# Antibody Fv variants against a BrnT family toxin

The target, a BrnT family toxin: MMNKLLLQLNELIEFDSQKRFQTLLERGLDFARAGEIFSGTIHTSPDLRQSYGESRFITLGFLDGRLTVVVWTPRGSRKRIISMRNANERENKEYSQGMDRP

The starting Fv, with heavy (H:) and light (L:) chains each numbered sequentially: VH: QVQLQESGPGLVKPSQTLSLTCSFSGFVLGSFLDLVGWIRQPSGKGLEWLAYIDYEDTPSYNPSLKSRLTISKDTSKNQVSLKITSVTAADTAVYFCARDYDGVITYWGQGTLVTVSS VL: DIQMTQSTSSLSASVGDRVTITCRASQRIEKVLAWYQQKPGKAVKLLIYYASKLGSGVPSRFSGSGSGTDYTLTISSLQQEDFATYFCQQSLRIPLTFGQGTKLEIK

This is the structural model for those sequences.
């Protein structure tokens, strides 16, 4: 079950290979592991900083126990990963104190 | 407590540039979840989203108005400004400042009326 | 662009009535929808977010439901202070778009 589920998560993720490589080298974060983030506890919101054509989303979730920010866009049943970074200090604080929502 | 206060010219002549400022308090623009921007409502009509700006000065604009809109912010003053160029009577509206957090407009200002008239 | 339609522009009701206001999106919006209350001379107030979650300080007589393209706002027992204009808004895609509003009037 675990091995088959991980294979399915990886097949639902796509990305630019050069961006993946650079992000892995510079930040230690691998786009190919985004499926692990999405399979855990997540918070997803629309990315309203990008105009037109396709919806973009920002997902907060954990990779190796660290809060991670993933920007992605749908490609049919797949998610195209645009960027990944660790959450900054303010984002970690807001997450741990609960999101500032009505 | 979160507060947003709009400031505008009240009256603007056609073809001129409309400038608006929103002063806010009770929150900071500190993460990608934080957006501040502008929504307008012409008299007796529906609401129209205009623009947002994020904590890194990345703007987003309503594409129907993008060529005439400029949003900017001054982080040190907790202010967000909007300019609309080449105004016409169609730009007469109440202009609201709004805080969007996590894709939800959590707070609105009281609005400021701007009239475009000769 | 995603168009938001509120088919009823005006609705008359009495205090104590159960009121339902509908909103339809031109395409699926994945519950990324909010409801707002507008009264003359007052700041617009968030009522419901993500289709069904109650905003802070909003009375429990307000509720939201829906999925796909069809969404509803319900006031279970109308109060005097609930006479206002109500509009839905999608925030799935830019441009953000609003329904035209439903004015709730005293019968």
């Amino acid at each position: 079950m675990m091995n088959k589920l991980l294979l399915q998560l990886n097949e639902l993720i796509e990305f630019d290979s050069q961006k993946r490589f650079q992000t892995l080298l510079e930040r230690g974060l691998d786009f190919a592991r985004a499926g692990e983030i999405f399979s855990g506890t997540i918070h997803t919101s629309p990315d309203l900083r990008q105009s037109y054509g396709e919806s973009r989303f920002i997902t907060l979730g954990f990779l190796d126990g660290r809060l991670t920010v993933v920007v992605w866009t749908p490609r049919g049943s797949r998610k195209r990963i645009i960027s990944m970074r660790n959450a900054n200090e303010r984002e970690n604080k807001e997450y741990s104190q609960g999101m500032d929502r009505p | 407590q979160v507060q947003l206060q709009e400031s505008g010219p009240g009256l603007v002549k056609p073809s001129q540039t409309l400038s608006l400022t929103c002063s806010f308090s009770g929150f900071v623009l500190g993460s990608f979840l934080d957006l501040v921007g502008w929504i307008r409502q012409p008299s007796g009509k529906g609401l129209e989203w205009l623009a947002y700006i994020d904590y890194e000065d990345t703007p987003s604009y309503n594409p129907s108005l993008k060529s005439r809109l400029t949003i900017s912010k001054d982080t040190s003053k907790n202010q967000v400004s909007l300019k609309i160029t080449s105004v016409t009577a169609a730009d007469t509206a109440v202009y609201f400042c709004a805080r969007d957090y996590d894709g939800v407009i959590t707070y609105w200002g009281q609005g400021t009326l701007v009239t475009v008239s000769s | 662009d995603i168009q938001m339609t509120q088919s009823t522009s005006s609705l008359s009701a009495s205090v104590g009535d159960r009121v339902t206001i509908t909103c339809r999106a031109s395409q699926r919006i994945e519950k990324v929808l909010a409801w707002y209350q507008q009264k003359p001379g007052k700041a617009v107030k968030l009522l419901i977010y993500y289709a069904s979650k109650l905003g802070s300080g909003v009375p429990s007589r307000f509720s939201g439901s829906g999925s796909g393209t069809d969404y509803t706002l319900t006031i279970s027992s109308l109060q005097q202070e609930d006479f206002a204009t109500y509009f839905c808004q999608q925030s799935l895609r830019i441009p953000l778009t609003f329904g035209q509003g439903t004015k709730l009037e005293i019968k």

All structures and binding outcomes here were computed, not measured.

## Round 1: L:Ser56Ala

L:Ser56Ala was modeled, and it appeared to leave binding essentially unaffected. The CDR-L2 serine lay against toxin Pro102, and their backbones shared a hydrogen bond. Alanine kept the packing but lost the bond, which apparently counted for little. The starting design remained the reference.

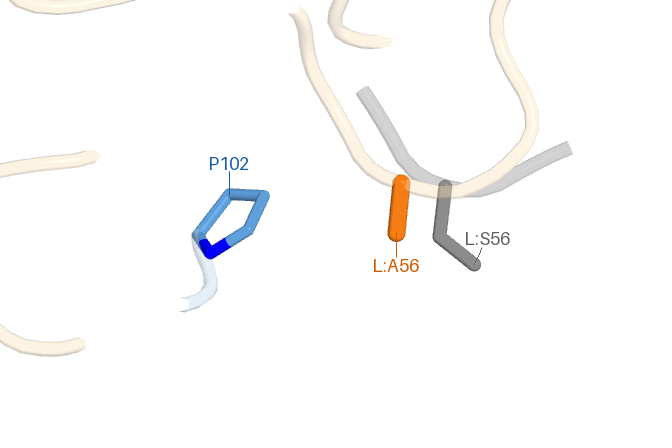
L:Ser56Ala beside toxin Pro102, with the old side chain gray, the new one orange and the toxin blue. Each close-up shows one of several predicted models, with close polar atoms joined by dashes; only those that persist from model to model count as bonds in the text.

## Round 2: H:Gly30Asp

The H:Gly30Asp variant brought no predicted gain or loss and was not kept. In CDR-H1, glycine only grazed toxin Asn88 and Arg90, whereas aspartate formed a salt bridge with Arg90 and a backbone hydrogen bond to Asn88. H:Val28 and H:Asp34 also engaged Arg90, and H:Asp34 escaped the like charge of toxin Glu94. The contacts looked favorable and did not explain the flat result.

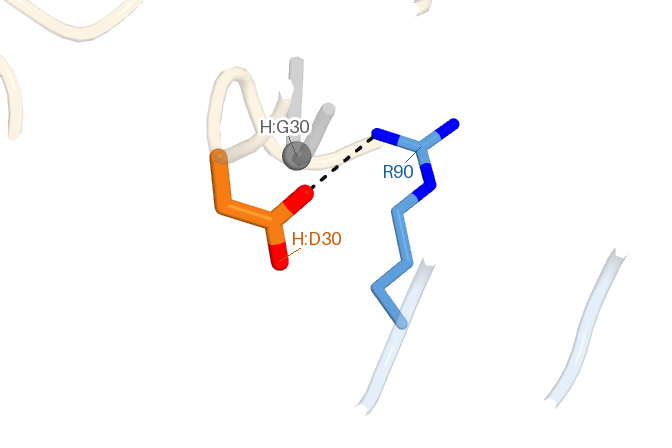
H:Gly30Asp with toxin Arg90.

## Round 3: H:Phe32Glu

With H:Phe32Glu, the toxin was predicted to be held far more weakly, so the reference stood. The CDR-H1 phenylalanine had rested on toxin Ile58, Leu60, Val69 and Glu91. The variant could not be placed reliably, but burying a carboxylate in a hydrophobic patch, next to another glutamate, was probably costly.

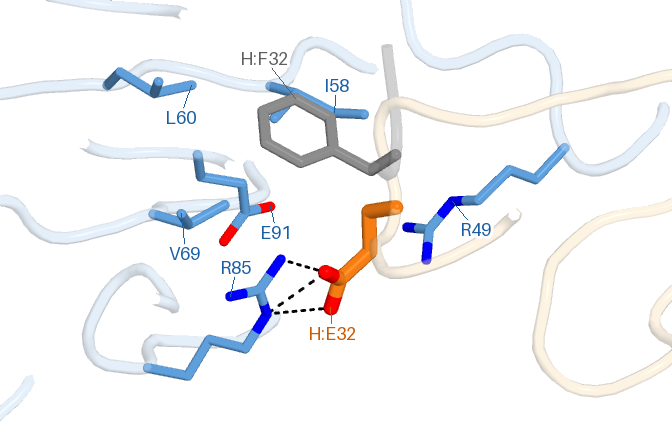
H:Phe32Glu with toxin Arg49, Ile58, Leu60, Val69, Arg85 and Glu91.

## Round 4: H:Gly103Tyr

When H:Gly103Tyr was modeled, it appeared to impair binding severely and was rejected. This CDR-H3 glycine had just brushed toxin Pro46 and Leu48. No trustworthy structure emerged for the tyrosine complex, so it was only an inference that the ring was too large for the space.

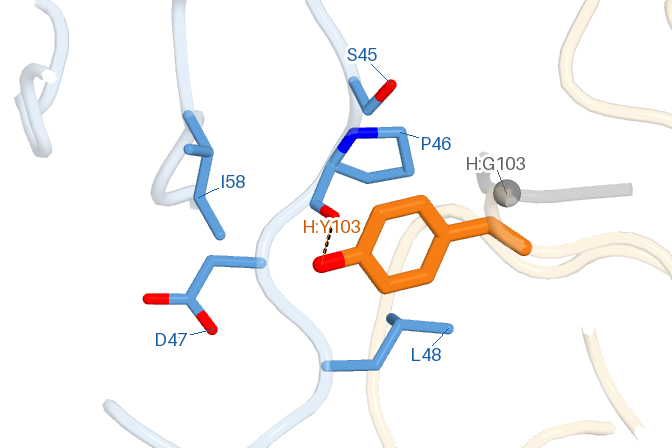
H:Gly103Tyr with toxin Ser45, Pro46, Asp47, Leu48 and Ile58.

## Round 5: L:Leu54Thr

The L:Leu54Thr variant came out about even in predicted binding, and leucine stayed. It had only skimmed toxin Pro102 from CDR-L2, and threonine made no lasting contact. So peripheral a side chain presumably had little to contribute.

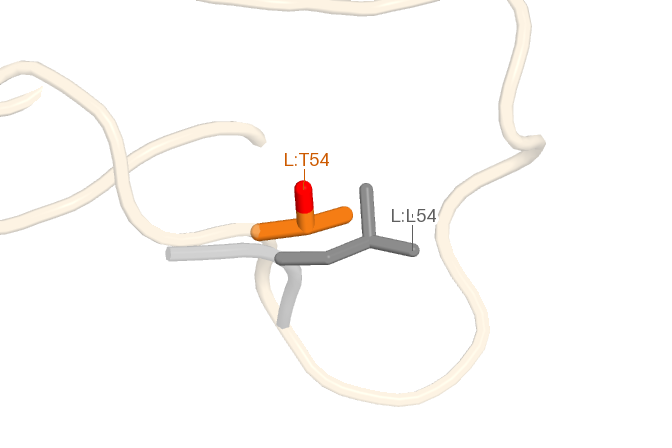
L:Leu54Thr, with no toxin residue near enough to be drawn.

## Round 6: L:Val32Tyr

With L:Val32Tyr, the toxin was predicted to be held more tightly, and this variant became the reference. Valine in CDR-L1 had touched toxin Pro46; tyrosine kept that contact and also reached Phe57. Aromatic rings pack well against both proline and phenylalanine, and covering more of this nonpolar strand surface probably supplied the gain.

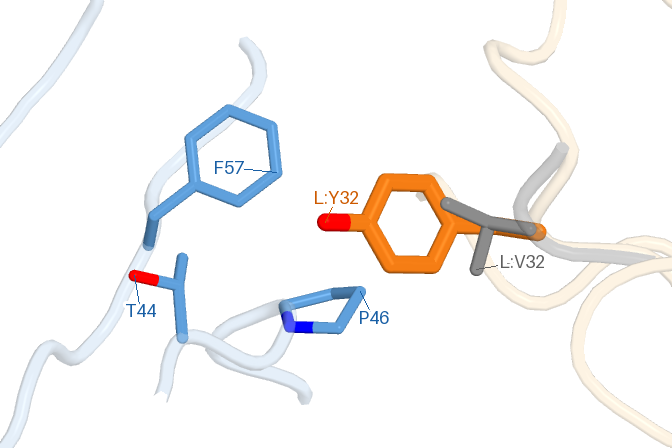
L:Val32Tyr with toxin Thr44, Pro46 and Phe57.

## Round 7: H:Asp100Leu

In the model, H:Asp100Leu appeared to impair binding, and it was set aside. The CDR-H3 aspartate had scarcely met toxin Leu48, and leucine found no stable partner.

The contact changes lay in CDR-H2. H:Asp54 lost a salt bridge to toxin Arg49, and H:Ser60 stopped packing there. The serine's hydrogen bond moved from the backbone of toxin Leu48 to that of Arg49, while H:Tyr52 took over at Leu48. The aspartate may therefore have helped organize the neighboring loops.

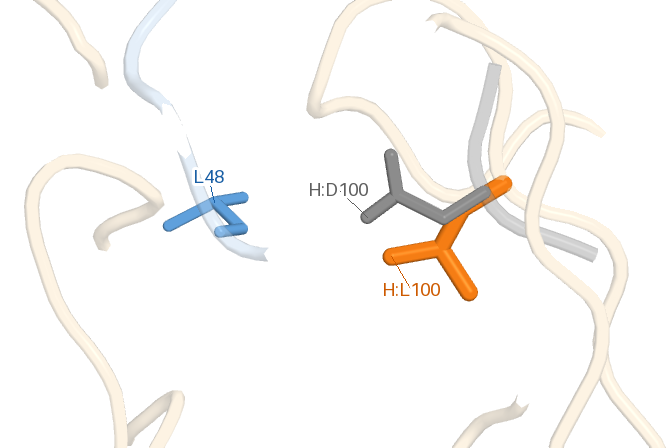
H:Asp100Leu with toxin Leu48.

## Round 8: H:Gly30Tyr

The H:Gly30Tyr variant was one to drop, with weaker predicted binding. Tyrosine leaned on toxin Arg90, where glycine had made only glancing contact with that residue and Asn88. The added packing did not explain the loss. Since aspartate had been tolerated, the ring's bulk was a likelier cause than a strict need for glycine.

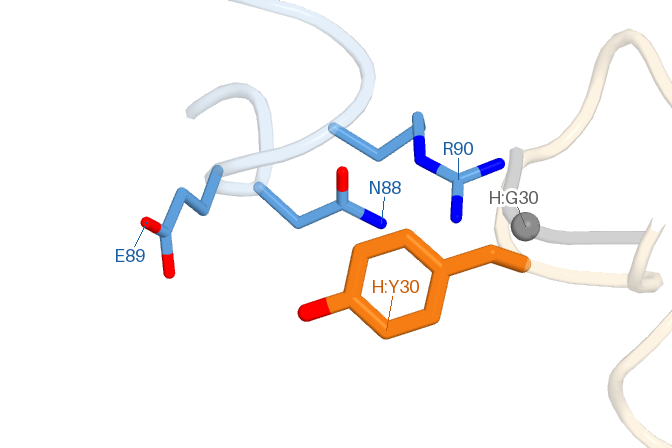
H:Gly30Tyr with toxin Asn88, Glu89 and Arg90.

## Round 9: L:Arg93Lys

With L:Arg93Lys, the toxin was expected to be held about as tightly, and the reference was unchanged. The CDR-L3 arginine had hydrogen-bonded to the backbone of toxin Gly53 and lain along Glu54 and Ser55. Lysine retained only Ser55, suggesting that the other contacts were dispensable, at least with the positive charge preserved.

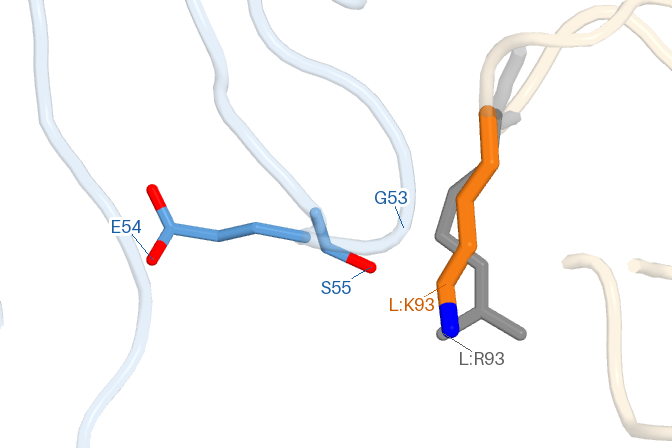
L:Arg93Lys with toxin Gly53, Glu54 and Ser55.

## Round 10: H:Ser60Met

Modeling H:Ser60Met appeared to leave binding much as it was, so serine stayed. This CDR-H2 residue had hydrogen-bonded to the backbone of toxin Leu48 and touched Arg49. Methionine gave up the bond and packed against both residues, while Arg49 gained contact with H:Thr58 and a hydrogen bond to the H:Phe32 backbone. Gains and losses plausibly canceled.

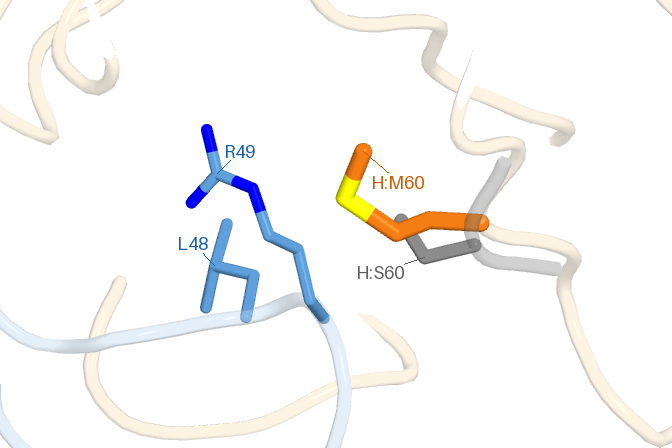
H:Ser60Met with toxin Leu48 and Arg49.

## Round 11: L:Ile94Thr

The L:Ile94Thr variant showed no real computed gain or loss and was not carried forward. Isoleucine in CDR-L3 had sat against toxin Leu48 and Ser51. Threonine, also branched but polar, kept Leu48 and hydrogen-bonded to Ser51. Heavy-chain packing was reshuffled, and the salt bridge from H:Asp54 to toxin Arg49 disappeared, perhaps offsetting the new bond.

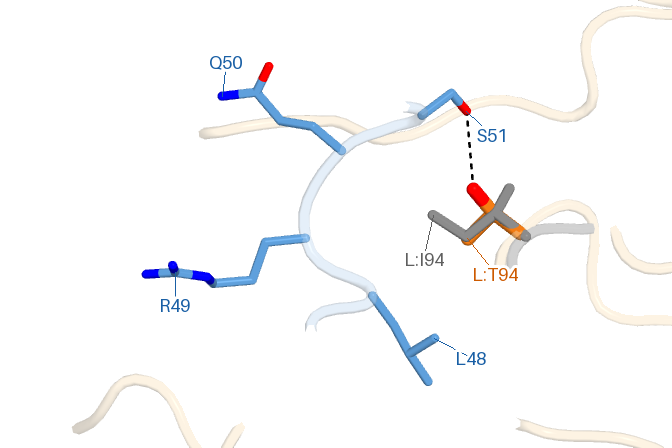
L:Ile94Thr with toxin Leu48, Arg49, Gln50 and Ser51.

## Round 12: H:Gly103Ala

Adopting H:Gly103Ala was predicted to tighten the hold on the toxin, and it joined L:Val32Tyr in the reference. Glycine had hardly reached toxin Leu48, whereas alanine settled against Pro46. L:Tyr49 also gained a hydrogen bond to the backbone of toxin Arg101. Taken with round 4, this suggested a gap with room for a methyl group but not a ring; alanine may also have stiffened the loop.

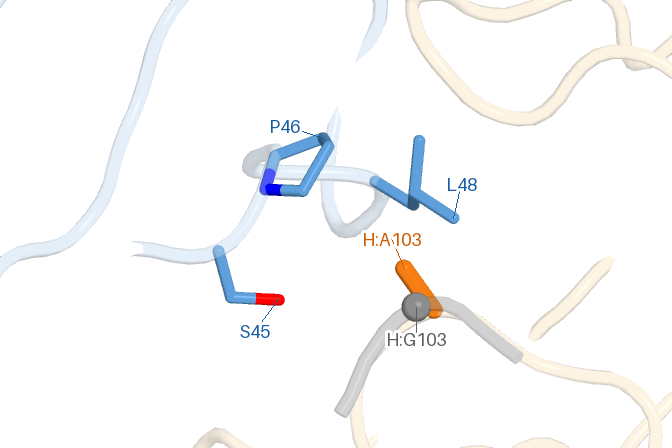
H:Gly103Ala with toxin Ser45, Pro46 and Leu48.

## Round 13: L:Glu30Asp

L:Glu30Asp, as modeled, appeared to make little difference to binding and was not adopted. The CDR-L1 glutamate had been at the fringe of toxin Phe57, and the shorter aspartate had no persistent contact. Elsewhere H:Tyr101 gained packing on toxin Asp100, and L:Tyr49 lost its bond to toxin Arg101, with no evident net effect.

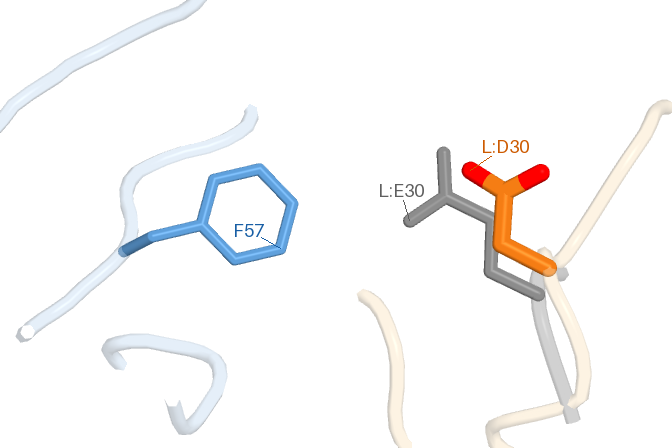
L:Glu30Asp with toxin Phe57.

## Round 14: H:Phe32Val

The H:Phe32Val variant was a keeper, with better predicted binding, and became the reference. Valine let go of toxin Leu60 but preserved the packing on Ile58, Val69 and Glu91, along with the backbone hydrogen bond to Glu91. The H:Asp102 backbone gained a bond to toxin Ser45, while H:Ser31 lost its packing on Glu91 and L:Tyr49 its bond to toxin Arg101.

Set beside the glutamate result, this suggested that the patch wanted a nonpolar partner, and that a compact one let the loops seat more comfortably.

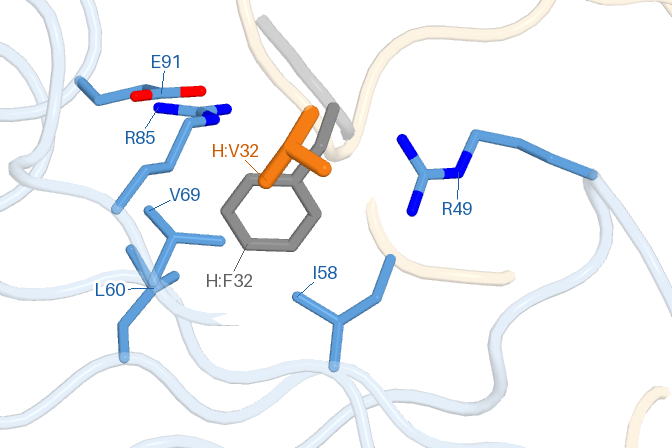
H:Phe32Val with toxin Arg49, Ile58, Leu60, Val69, Arg85 and Glu91.

## Round 15: H:Tyr55Ala

With H:Tyr55Ala, the toxin was predicted to be held about equally well, and tyrosine was retained. It had hydrogen-bonded from CDR-H2 to toxin Arg85, whereas alanine made no consistent contact. That bond apparently added little, perhaps because water could replace it.

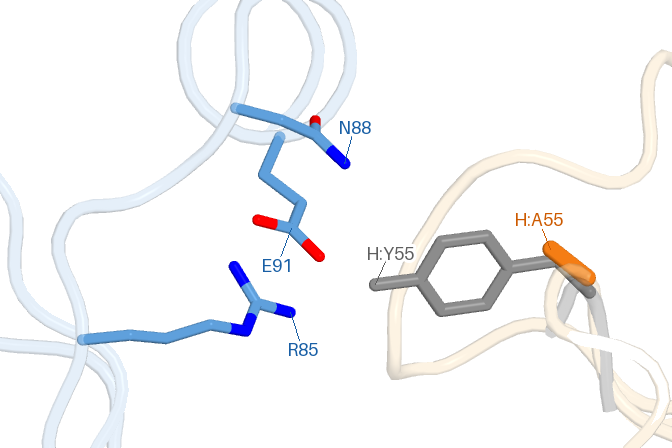
H:Tyr55Ala with toxin Arg85, Asn88 and Glu91.

## The final design and what the toxin favored

The best design overall was L:Val32Tyr/H:Gly103Ala/H:Phe32Val, which was predicted to bind far better than the start and had a confidently modeled interface.

Its sequence: VH: QVQLQESGPGLVKPSQTLSLTCSFSGFVLGSVLDLVGWIRQPSGKGLEWLAYIDYEDTPSYNPSLKSRLTISKDTSKNQVSLKITSVTAADTAVYFCARDYDAVITYWGQGTLVTVSS VL: DIQMTQSTSSLSASVGDRVTITCRASQRIEKYLAWYQQKPGKAVKLLIYYASKLGSGVPSRFSGSGSGTDYTLTISSLQQEDFATYFCQQSLRIPLTFGQGTKLEIK

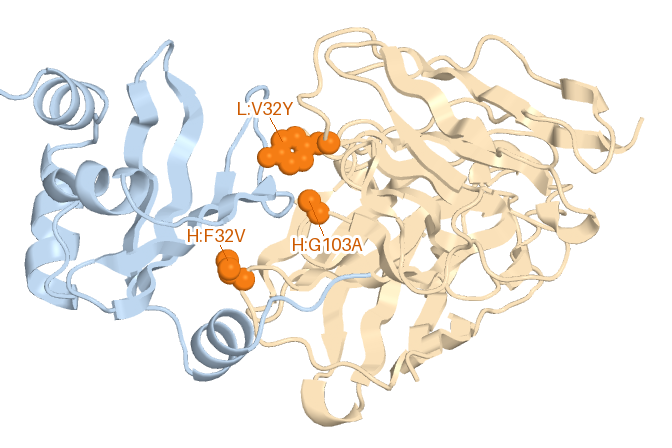
The final complex, with the toxin pale blue, the Fv pale orange and the side chains that differ from the start as orange spheres.

The predictions favored well-fitted packing on the toxin's nonpolar strand residues. That meant a compact hydrophobic side chain at H:32 against Ile58 and Val69, a methyl group at H:103 against Pro46, and an aromatic ring at L:32 spanning Pro46 and Phe57. Nearby, H:Leu35, H:Tyr52, L:Ile94 and L:Leu96 surrounded toxin Leu48.

Polar contacts completed the modeled interface. H:Asp54 paired with toxin Arg49, H:Arg99 with toxin Asp100, H:Tyr101 with toxin Glu94, and H:Asp102 with toxin His43, Ser45 and Arg101. These Fv residues were never mutated, so their individual worth remained untested.

The mutations tried at H:55, H:60, L:30, L:54, L:56, L:93 and L:94 made little computed difference, and extra contacts alone did not ensure a gain. The predictions favored keeping H:Asp100 and avoiding tyrosine at H:30, and above all avoiding a negative charge at H:32 or a bulky ring at H:103.